User: The target is a polymerase beta nucleotidyltransferase domain-containing protein from the Patescibacteria group.

Target sequence: MPRQTHEASLRKALARYRPSRAYLFGSRTRGDADAESDIDLLLIKETSQPFLERLKEFALLLPKDLPRVDAFIYTPEEFETMQERENPLVMRALREGTLLYEASH

Starting nanobody, numbered sequentially along the chain: QVQLVESGGGSVQAGGSLRLSCAASGVTFSNFILGWFRQAPGKQREFVAAIGSSSGFTYYADSVKGRFTITRDNAKNTMYLQMDSLKPEDTAVYYCNAFRILGDGGPSLYWGQGTQVTVSS

The predicted pose of the binder on its target:
Amino acid sequence: MPRQTHEASLRKALARYRPSRAYLFGSRTRGDADAESDIDLLLIKETSQPFLERLKEFALLLPKDLPRVDAFIYTPEEFETMQERENPLVMRALREGTLLYEASH
Amino acid sequence: QVQLVESGGGSVQAGGSLRLSCAASGVTFSNFILGWFRQAPGKQREFVAAIGSSSGFTYYADSVKGRFTITRDNAKNTMYLQMDSLKPEDTAVYYCNAFRILGDGGPSLYWGQGTQVTVSS
């Protein structure tokens, strides 16, 4: 299965979820068919939901044929705070990640 | 049959430390986002901390930032919550939680039975 097919399916799910931004990162750009790799996502979404409820809502929108997905969903304020503090994982995601989705106005 | 079992709870004086463990059987933690929740008497269950499966991301409730540390050891199928500088308001039953965003047949969510933490003044 081509990695670009997974990416298109992810973009559709993200368009339904409507985060402000979503980055695909981690796992040394695992996108080839032979990787039994997690899909690592960092999402930024304006929401008042508690952490677990964000994940539950997003999970319901994902296509079932994707490989394993790991995602963290931060509000813009939470993300900005982590970025200002130079959180190593956030900085790595921004440096190495691919912007997979960005909401239009 | 999936089972999550917390341990390490107990009583401690304010300012003290405890380390909670959550061990799994019937499921492999490596594919899960793991978390800790707590419930004080008469209150709703509240989020404490979470750790990602492969990303290494963590997320903490504001009330515990800088005092609590979540870690995981996938080889032991166990996660931990190190609780330092404990306060009486940390008194609660602590639950471990495992959430797989995408798995065979959709998302999976499991809870442990809880372990009591009591912090006295």
């Amino acid at each position: 299965m081509p990695r670009q097919t997974h990416e298109a399916s992810l973009r559709k799910a993200l368009a339904r979820y409507r985060p402000s931004r979503a980055y695909l990162f981690g796992s040394r750009t695992r996108g080839d068919a032979d990787a039994e790799s997690d899909i690592d996502l960092l999402l930024i979404k304006e929401t008042s939901q508690p952490f677990l409820e964000r994940l539950k809502e997003f999970a319901l929108l994902l296509p079932k044929d994707l490989p394993r997905v790991d995602a963290f969903i931060y509000t813009p304020e939470e993300f900005e705070t982590m970025q200002e503090r130079e959180n190593p994982l956030v900085m790595r995601a921004l440096r190495e990640g691919t912007l997979l989705y960005e909401a239009s106005h | 049959q999936v089972q999550l079992v917390e341990s390490g709870g107990g009583s401690v004086q304010a300012g003290g430390s405890l380390r909670l463990s959550c061990a799994a059987s019937g499921v492999t933690f490596s594919n899960f986002i793991l978390g800790w929740f707590r419930q004080a008497p008469g209150k709703q269950r509240e989020f404490v901390a979470a750790i990602g499966s492969s990303s290494g991301f963590t997320y903490y409730a504001d009330s515990v930032k800088g005092r609590f540390t979540i870690t995981r050891d996938n080889a032991k199928n166990t996660m931990y919550l190190q609780m330092d500088s404990l306060k009486p308001e940390d008194t609660a039953v602590y639950y471990c939680n495992a959430f797989r965003i995408l798995g065979d047949g959709g998302p999976s969510l499991y809870w442990g039975q809880g372990t009591q933490v009591t912090v006295s003044s």

Model: All structures and binding effects here come from computational prediction, not laboratory measurement.

User: In the nanobody's CDR3, I101 touches the target's A59, V69, D70 and A71. Does I101→F improve binding, or is it a liability?

Model: It improves predicted binding and becomes the reference. Phenylalanine keeps those contacts and also reaches the target's L55, F58 and L62, probably filling a hydrophobic pocket better than the shorter isoleucine.

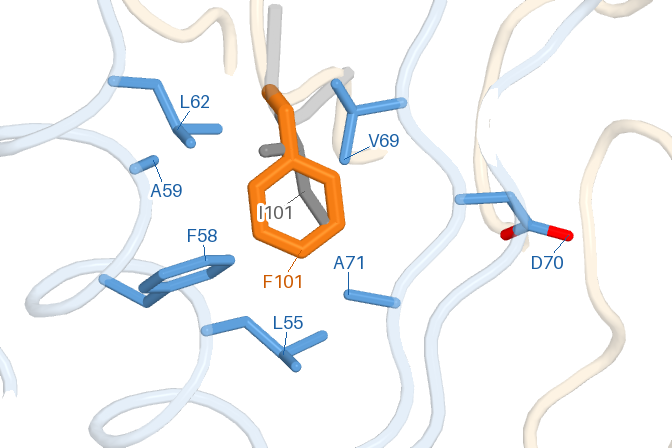
I101→F beside target L55, F58, L62 and V69, with the old side chain gray, the new one orange and target residues blue. Only one of the repeated predictions is pictured each time, with dashes for its possible hydrogen bonds; the discussion ignores those that don't recur across predictions.

User: In CDR2, S53 makes a backbone hydrogen bond to target D70, while Y59 lies against target F51, F72 and Y74 and hydrogen-bonds to E78. Is S53→E/Y59→E/F101→L, which also alters that pocket residue, deleterious?

Model: Yes, severely so in the prediction, which finds no reliable binding mode. The glutamates may be repelled by D70 and E78, and two aromatic rings are gone, but the effects cannot be separated.

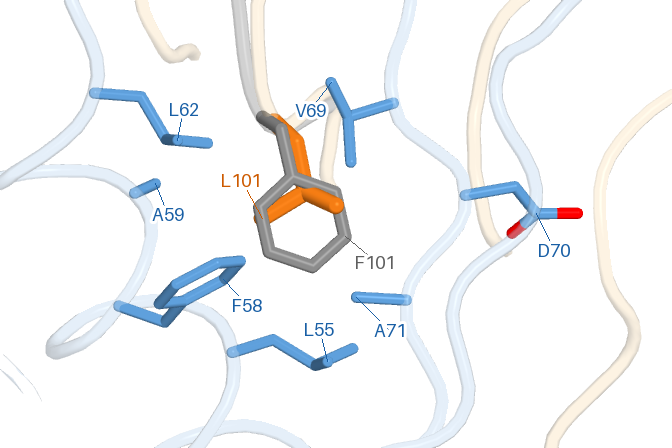
F101→L with target L55, F58, L62 and V69.

User: G52 in CDR2 only grazes target D70 and F72. Does G52→R weaken binding?

Model: Yes, predicted binding collapses, with no trustworthy placement of the nanobody. There is probably no room for arginine against this target strand, even with an acidic partner nearby.

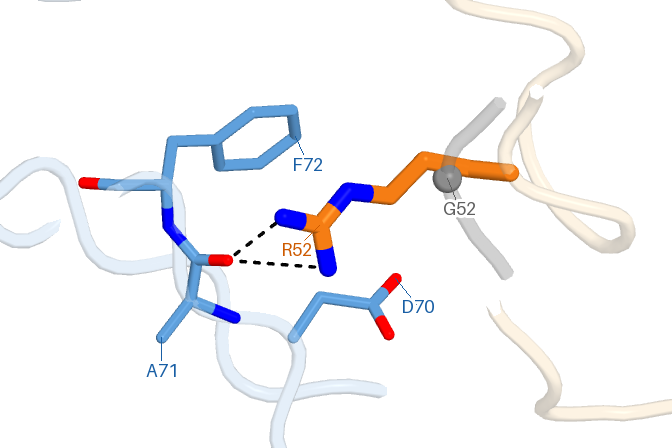
G52→R near target D70, A71 and F72.

User: G106 in CDR3 just brushes target K64. Does G106→L help or hurt?

Model: It is predicted to hurt greatly. Leucine gains no real contact, while nanobody S54 loses its hydrogen bond to target D40 and F101 loses target F58. The loop may need a backbone shape that glycine adopts more easily.

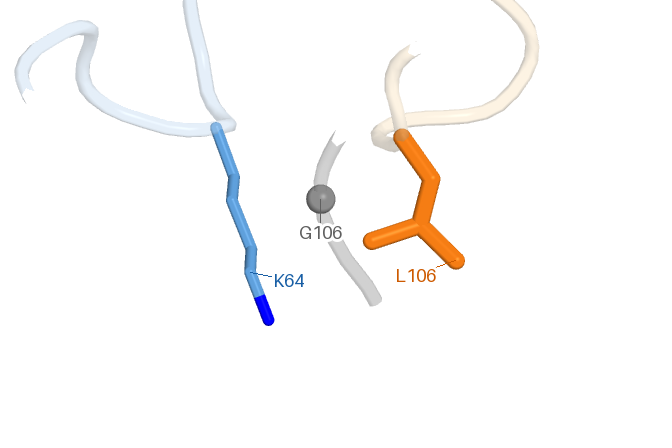
G106→L next to target K64.

User: Nanobody A50 meets target F51 and F72, F57 meets P88, L89 and R92, and P107 meets A59 and L60. Is A50→M/F57→Q/P107→I deleterious?

Model: Yes, it is predicted to be far worse, with no dependable docked structure. Methionine may crowd the target's rings, and glutamine may be too polar for its site, but no single mutation can be blamed.

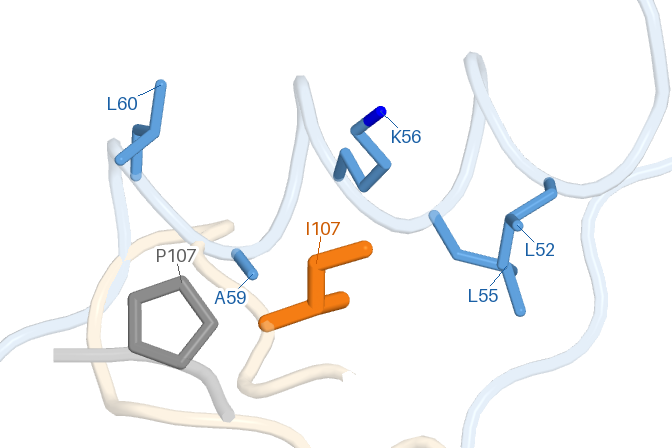
P107→I, superimposed on the reference pose, near target K56, A59 and L60.

User: L109 in CDR3 rests on target L52 and K56. Does L109→D weaken binding?

Model: Yes, the predicted loss is large. Aspartate forms a salt bridge with K56 but gives up L52, and nanobody I33 and A50 lose target F72. The charge pair apparently cannot replace hydrophobic packing.

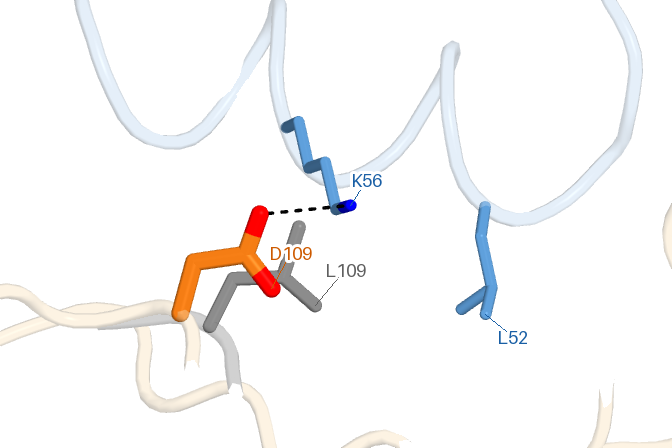
L109→D with target L52 and K56.

User: F99 in CDR3 covers L52, L55 and K56 on a target helix. Is F99→S an improvement or a liability?

Model: It's a major predicted liability, and no convincing complex emerges. A small, polar serine would probably leave this greasy helix face uncovered.

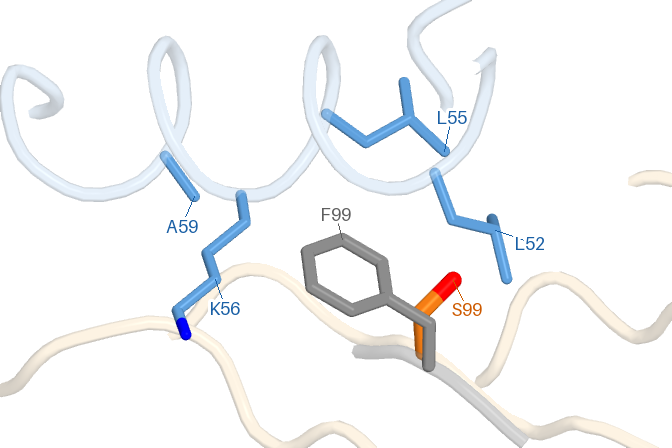
F99→S facing target L52, L55, K56 and A59.

User: Nanobody P107 sits against target A59 and L60. Is P107→W deleterious?

Model: No, it is predicted to be advantageous, and this mutant becomes the reference. Tryptophan lies on the target's K56 and L60, plausibly covering more of the helix than proline can. CDR2 contacts also shift, so the gain may not be entirely local.

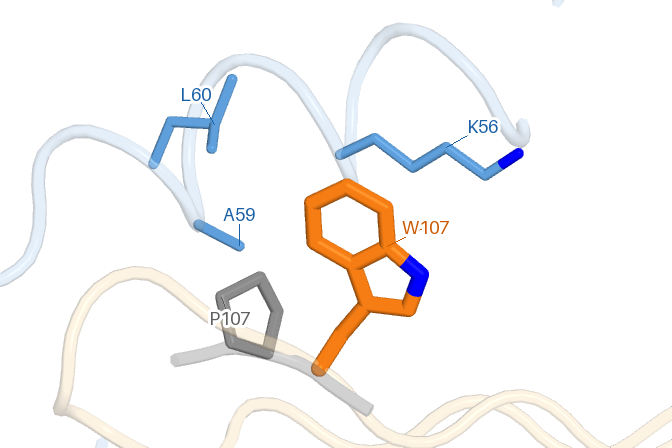
P107→W alongside target K56, A59 and L60.

User: Nanobody F57 now contacts target F25, L42, F72, Y74, L89, V90 and A93. Does F57→L weaken binding?

Model: No, predicted binding looks unaffected, and the reference keeps F57. Leucine retains F25, L42, F72 and L89, and nanobody S54 regains a backbone hydrogen bond to target D70. This hydrophobic patch seems not to require a ring.

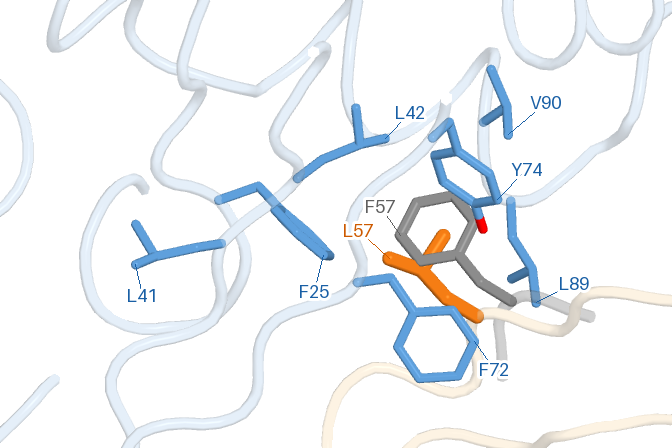
F57→L among target F25, L42, F72 and L89.

User: In CDR3, N97 hardly reaches target L52, and G105 shares a backbone hydrogen bond with target L62. With that same hydrophobic-patch mutation included, does F57→L/N97→I/G105→Y improve binding, or is it a liability?

Model: It improves predicted binding, and all three mutations enter the reference. I97 settles against L52, although nanobody W111 loses that contact. Y105 keeps the backbone bond and spreads over target L60, L61, L62 and P63. Since F57→L alone is neutral, the added CDR3 packing probably supplies the gain, though the shares of I97 and Y105 are unknown.

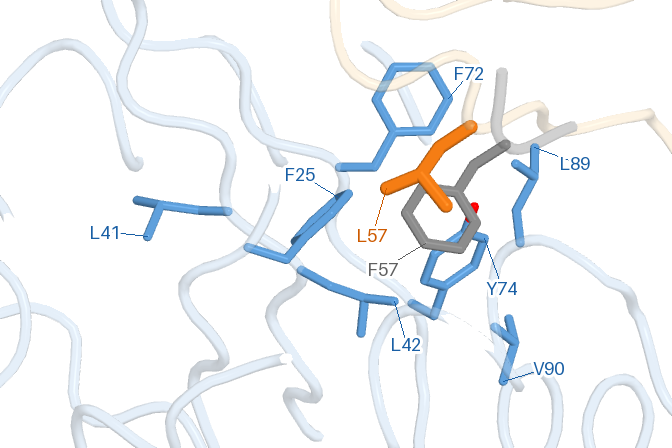
F57→L with target F25, L42, F72 and L89.

User: Nanobody S53 hydrogen-bonds to target D70, Y59 contacts the target's aromatic cluster and E78, and F101 occupies the pocket by L55 and F58. Is S53→N/Y59→G/F101→I deleterious?

Model: Yes, strongly, according to the prediction. N53 trades a bond to D70 for one to target D38, G59 scarcely meets target F72, and I101 touches only target A59, L62 and V69. Isoleucine already trails phenylalanine at 101, and removing the tyrosine probably adds to the damage.

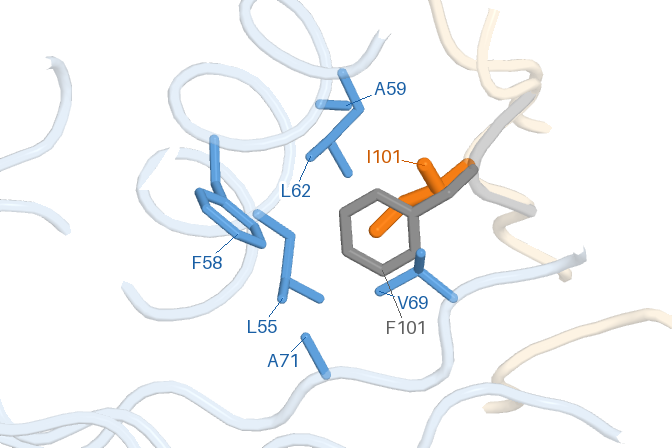
F101→I with target L55, F58, A59, L62 and V69.

User: N31 in CDR1 leans on target R68 and hydrogen-bonds to it. Does N31→I weaken binding?

Model: No, predicted binding is about the same, and N31 stays. Isoleucine still touches R68 without the hydrogen bond, suggesting that the bond contributes little.

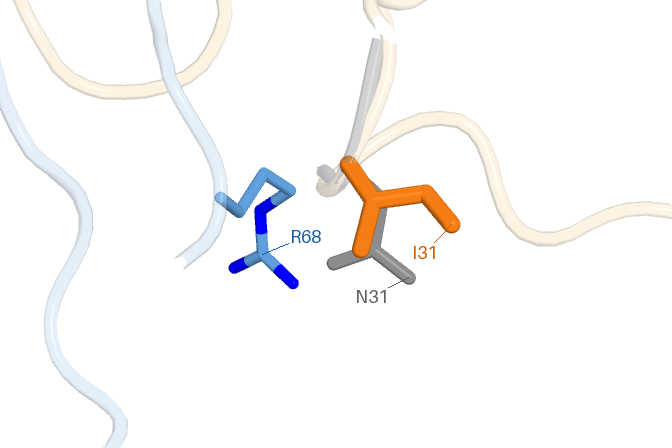
N31→I beside target R68.

User: Back at nanobody F99, over target L52, L55 and K56, does F99→M help or hurt?

Model: It is predicted to hurt, though less than serine. Methionine keeps L55 and K56 but misses L52, and nanobody F101 loses target F58. A broad ring seems to cover this surface better than a slender chain.

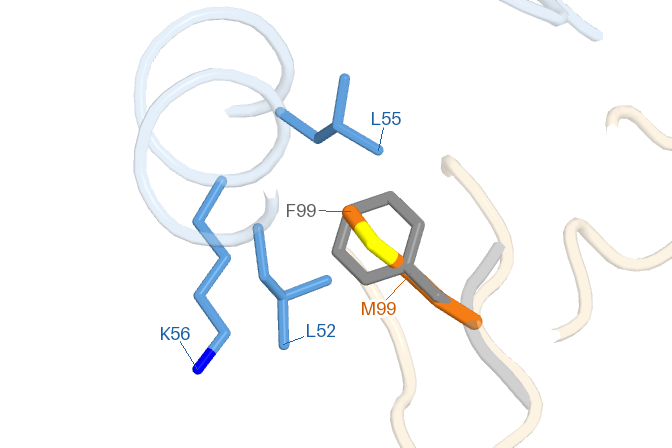
F99→M against target L52, L55 and K56.

User: Nanobody F101 touches target L55, F58, A59, L62, V69 and A71. Is F101→W deleterious?

Model: Yes, predicted binding is weaker. Tryptophan touches the same residues, so the contacts don't explain the loss; it may simply be too bulky.

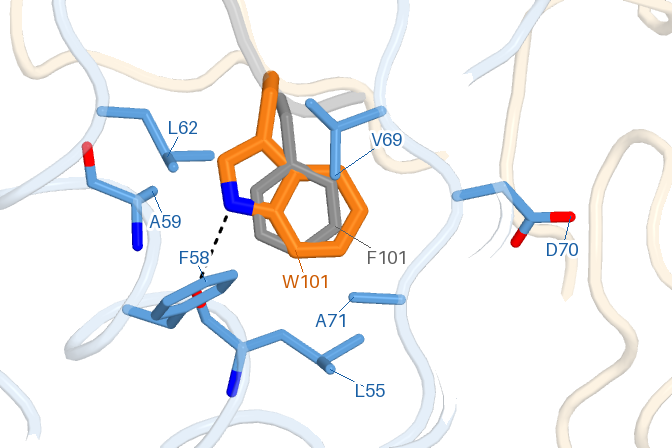
F101→W amid target L55, F58, A59, L62, V69 and A71.

User: Nanobody S54 hydrogen-bonds to target D38, D40 and D70, the T58 backbone to target Y74, and Y59 to target E78. Does S54→Y/T58→A/Y59→F weaken binding?

Model: Yes, it is predicted to. Y54 touches target G26 instead of the aspartates, A58 loses the backbone bond, and F59 keeps the aromatic packing and adds target M82 but loses E78. The broken hydrogen-bond network is a likely cause, with no mutation singled out.

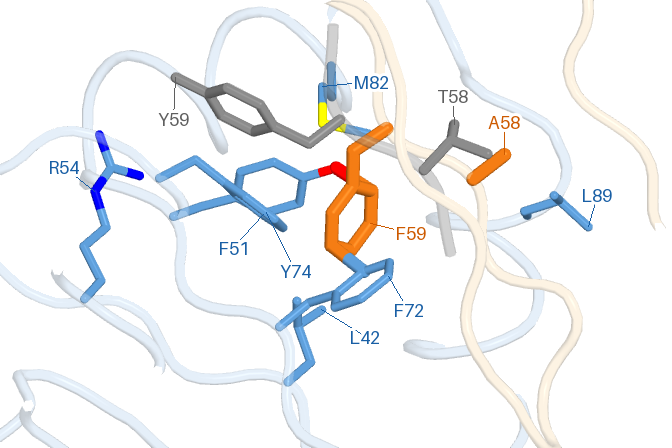
Y59→F and T58→A near target F51, F72, Y74 and M82.

User: With nanobody F101 in the pocket lined by target L55, F58 and L62, is F101→M an improvement or a liability?

Model: Neither; it's neutral in the prediction, so F101 stays. Methionine reaches the same target residues, although nanobody I97 loses target L52. Reach and fit appear to matter more here than aromaticity.

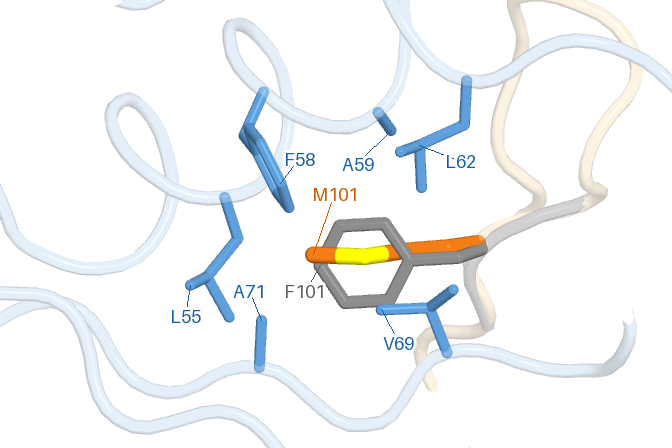
F101→M surrounded by target L55, F58, A59, L62, V69 and A71.

User: Which design is best overall, and what does this target want from a binder?

Model: The best carries F57→L/N97→I/I101→F/G105→Y/P107→W. It is predicted to bind far better than the starting nanobody, with a confidently modelled interface.

Final sequence: QVQLVESGGGSVQAGGSLRLSCAASGVTFSNFILGWFRQAPGKQREFVAAIGSSSGLTYYADSVKGRFTITRDNAKNTMYLQMDSLKPEDTAVYYCIAFRFLGDYGWSLYWGQGTQVTVSS

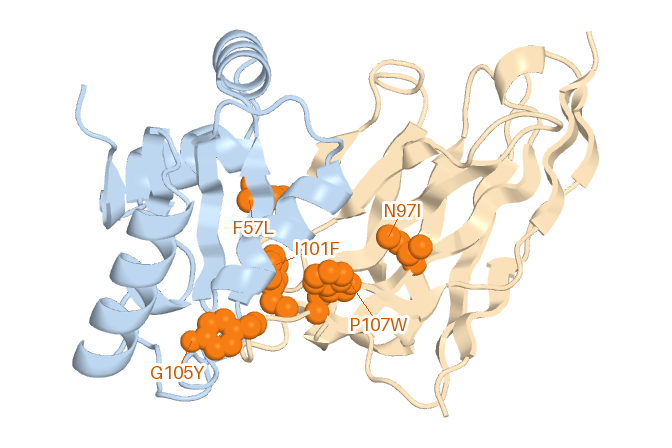
The final complex, with the target pale blue, the nanobody pale orange and the side chains that differ from the start as orange spheres.

The predictions favor broad hydrophobic coverage of the target's L52–L62 stretch by CDR3. That means phenylalanine at nanobody position 99, phenylalanine or methionine in the pocket at 101, tryptophan at 107 and leucine at 109, with I97 and Y105 supported only jointly.

In CDR2, they favor leucine or phenylalanine at 57 against the patch around target L42 and L89. They also support keeping the serines at 53–55 by the target's aspartates, and Y59 against F51, F72, Y74 and E78, although the evidence there comes only from combined mutations. Position 31 in CDR1 accepts asparagine or isoleucine.

The predictions argue against large side chains in place of nanobody G52 or G106, serine or methionine at 99, isoleucine or tryptophan at 101, and trading the hydrophobic contact at 109 for a salt bridge.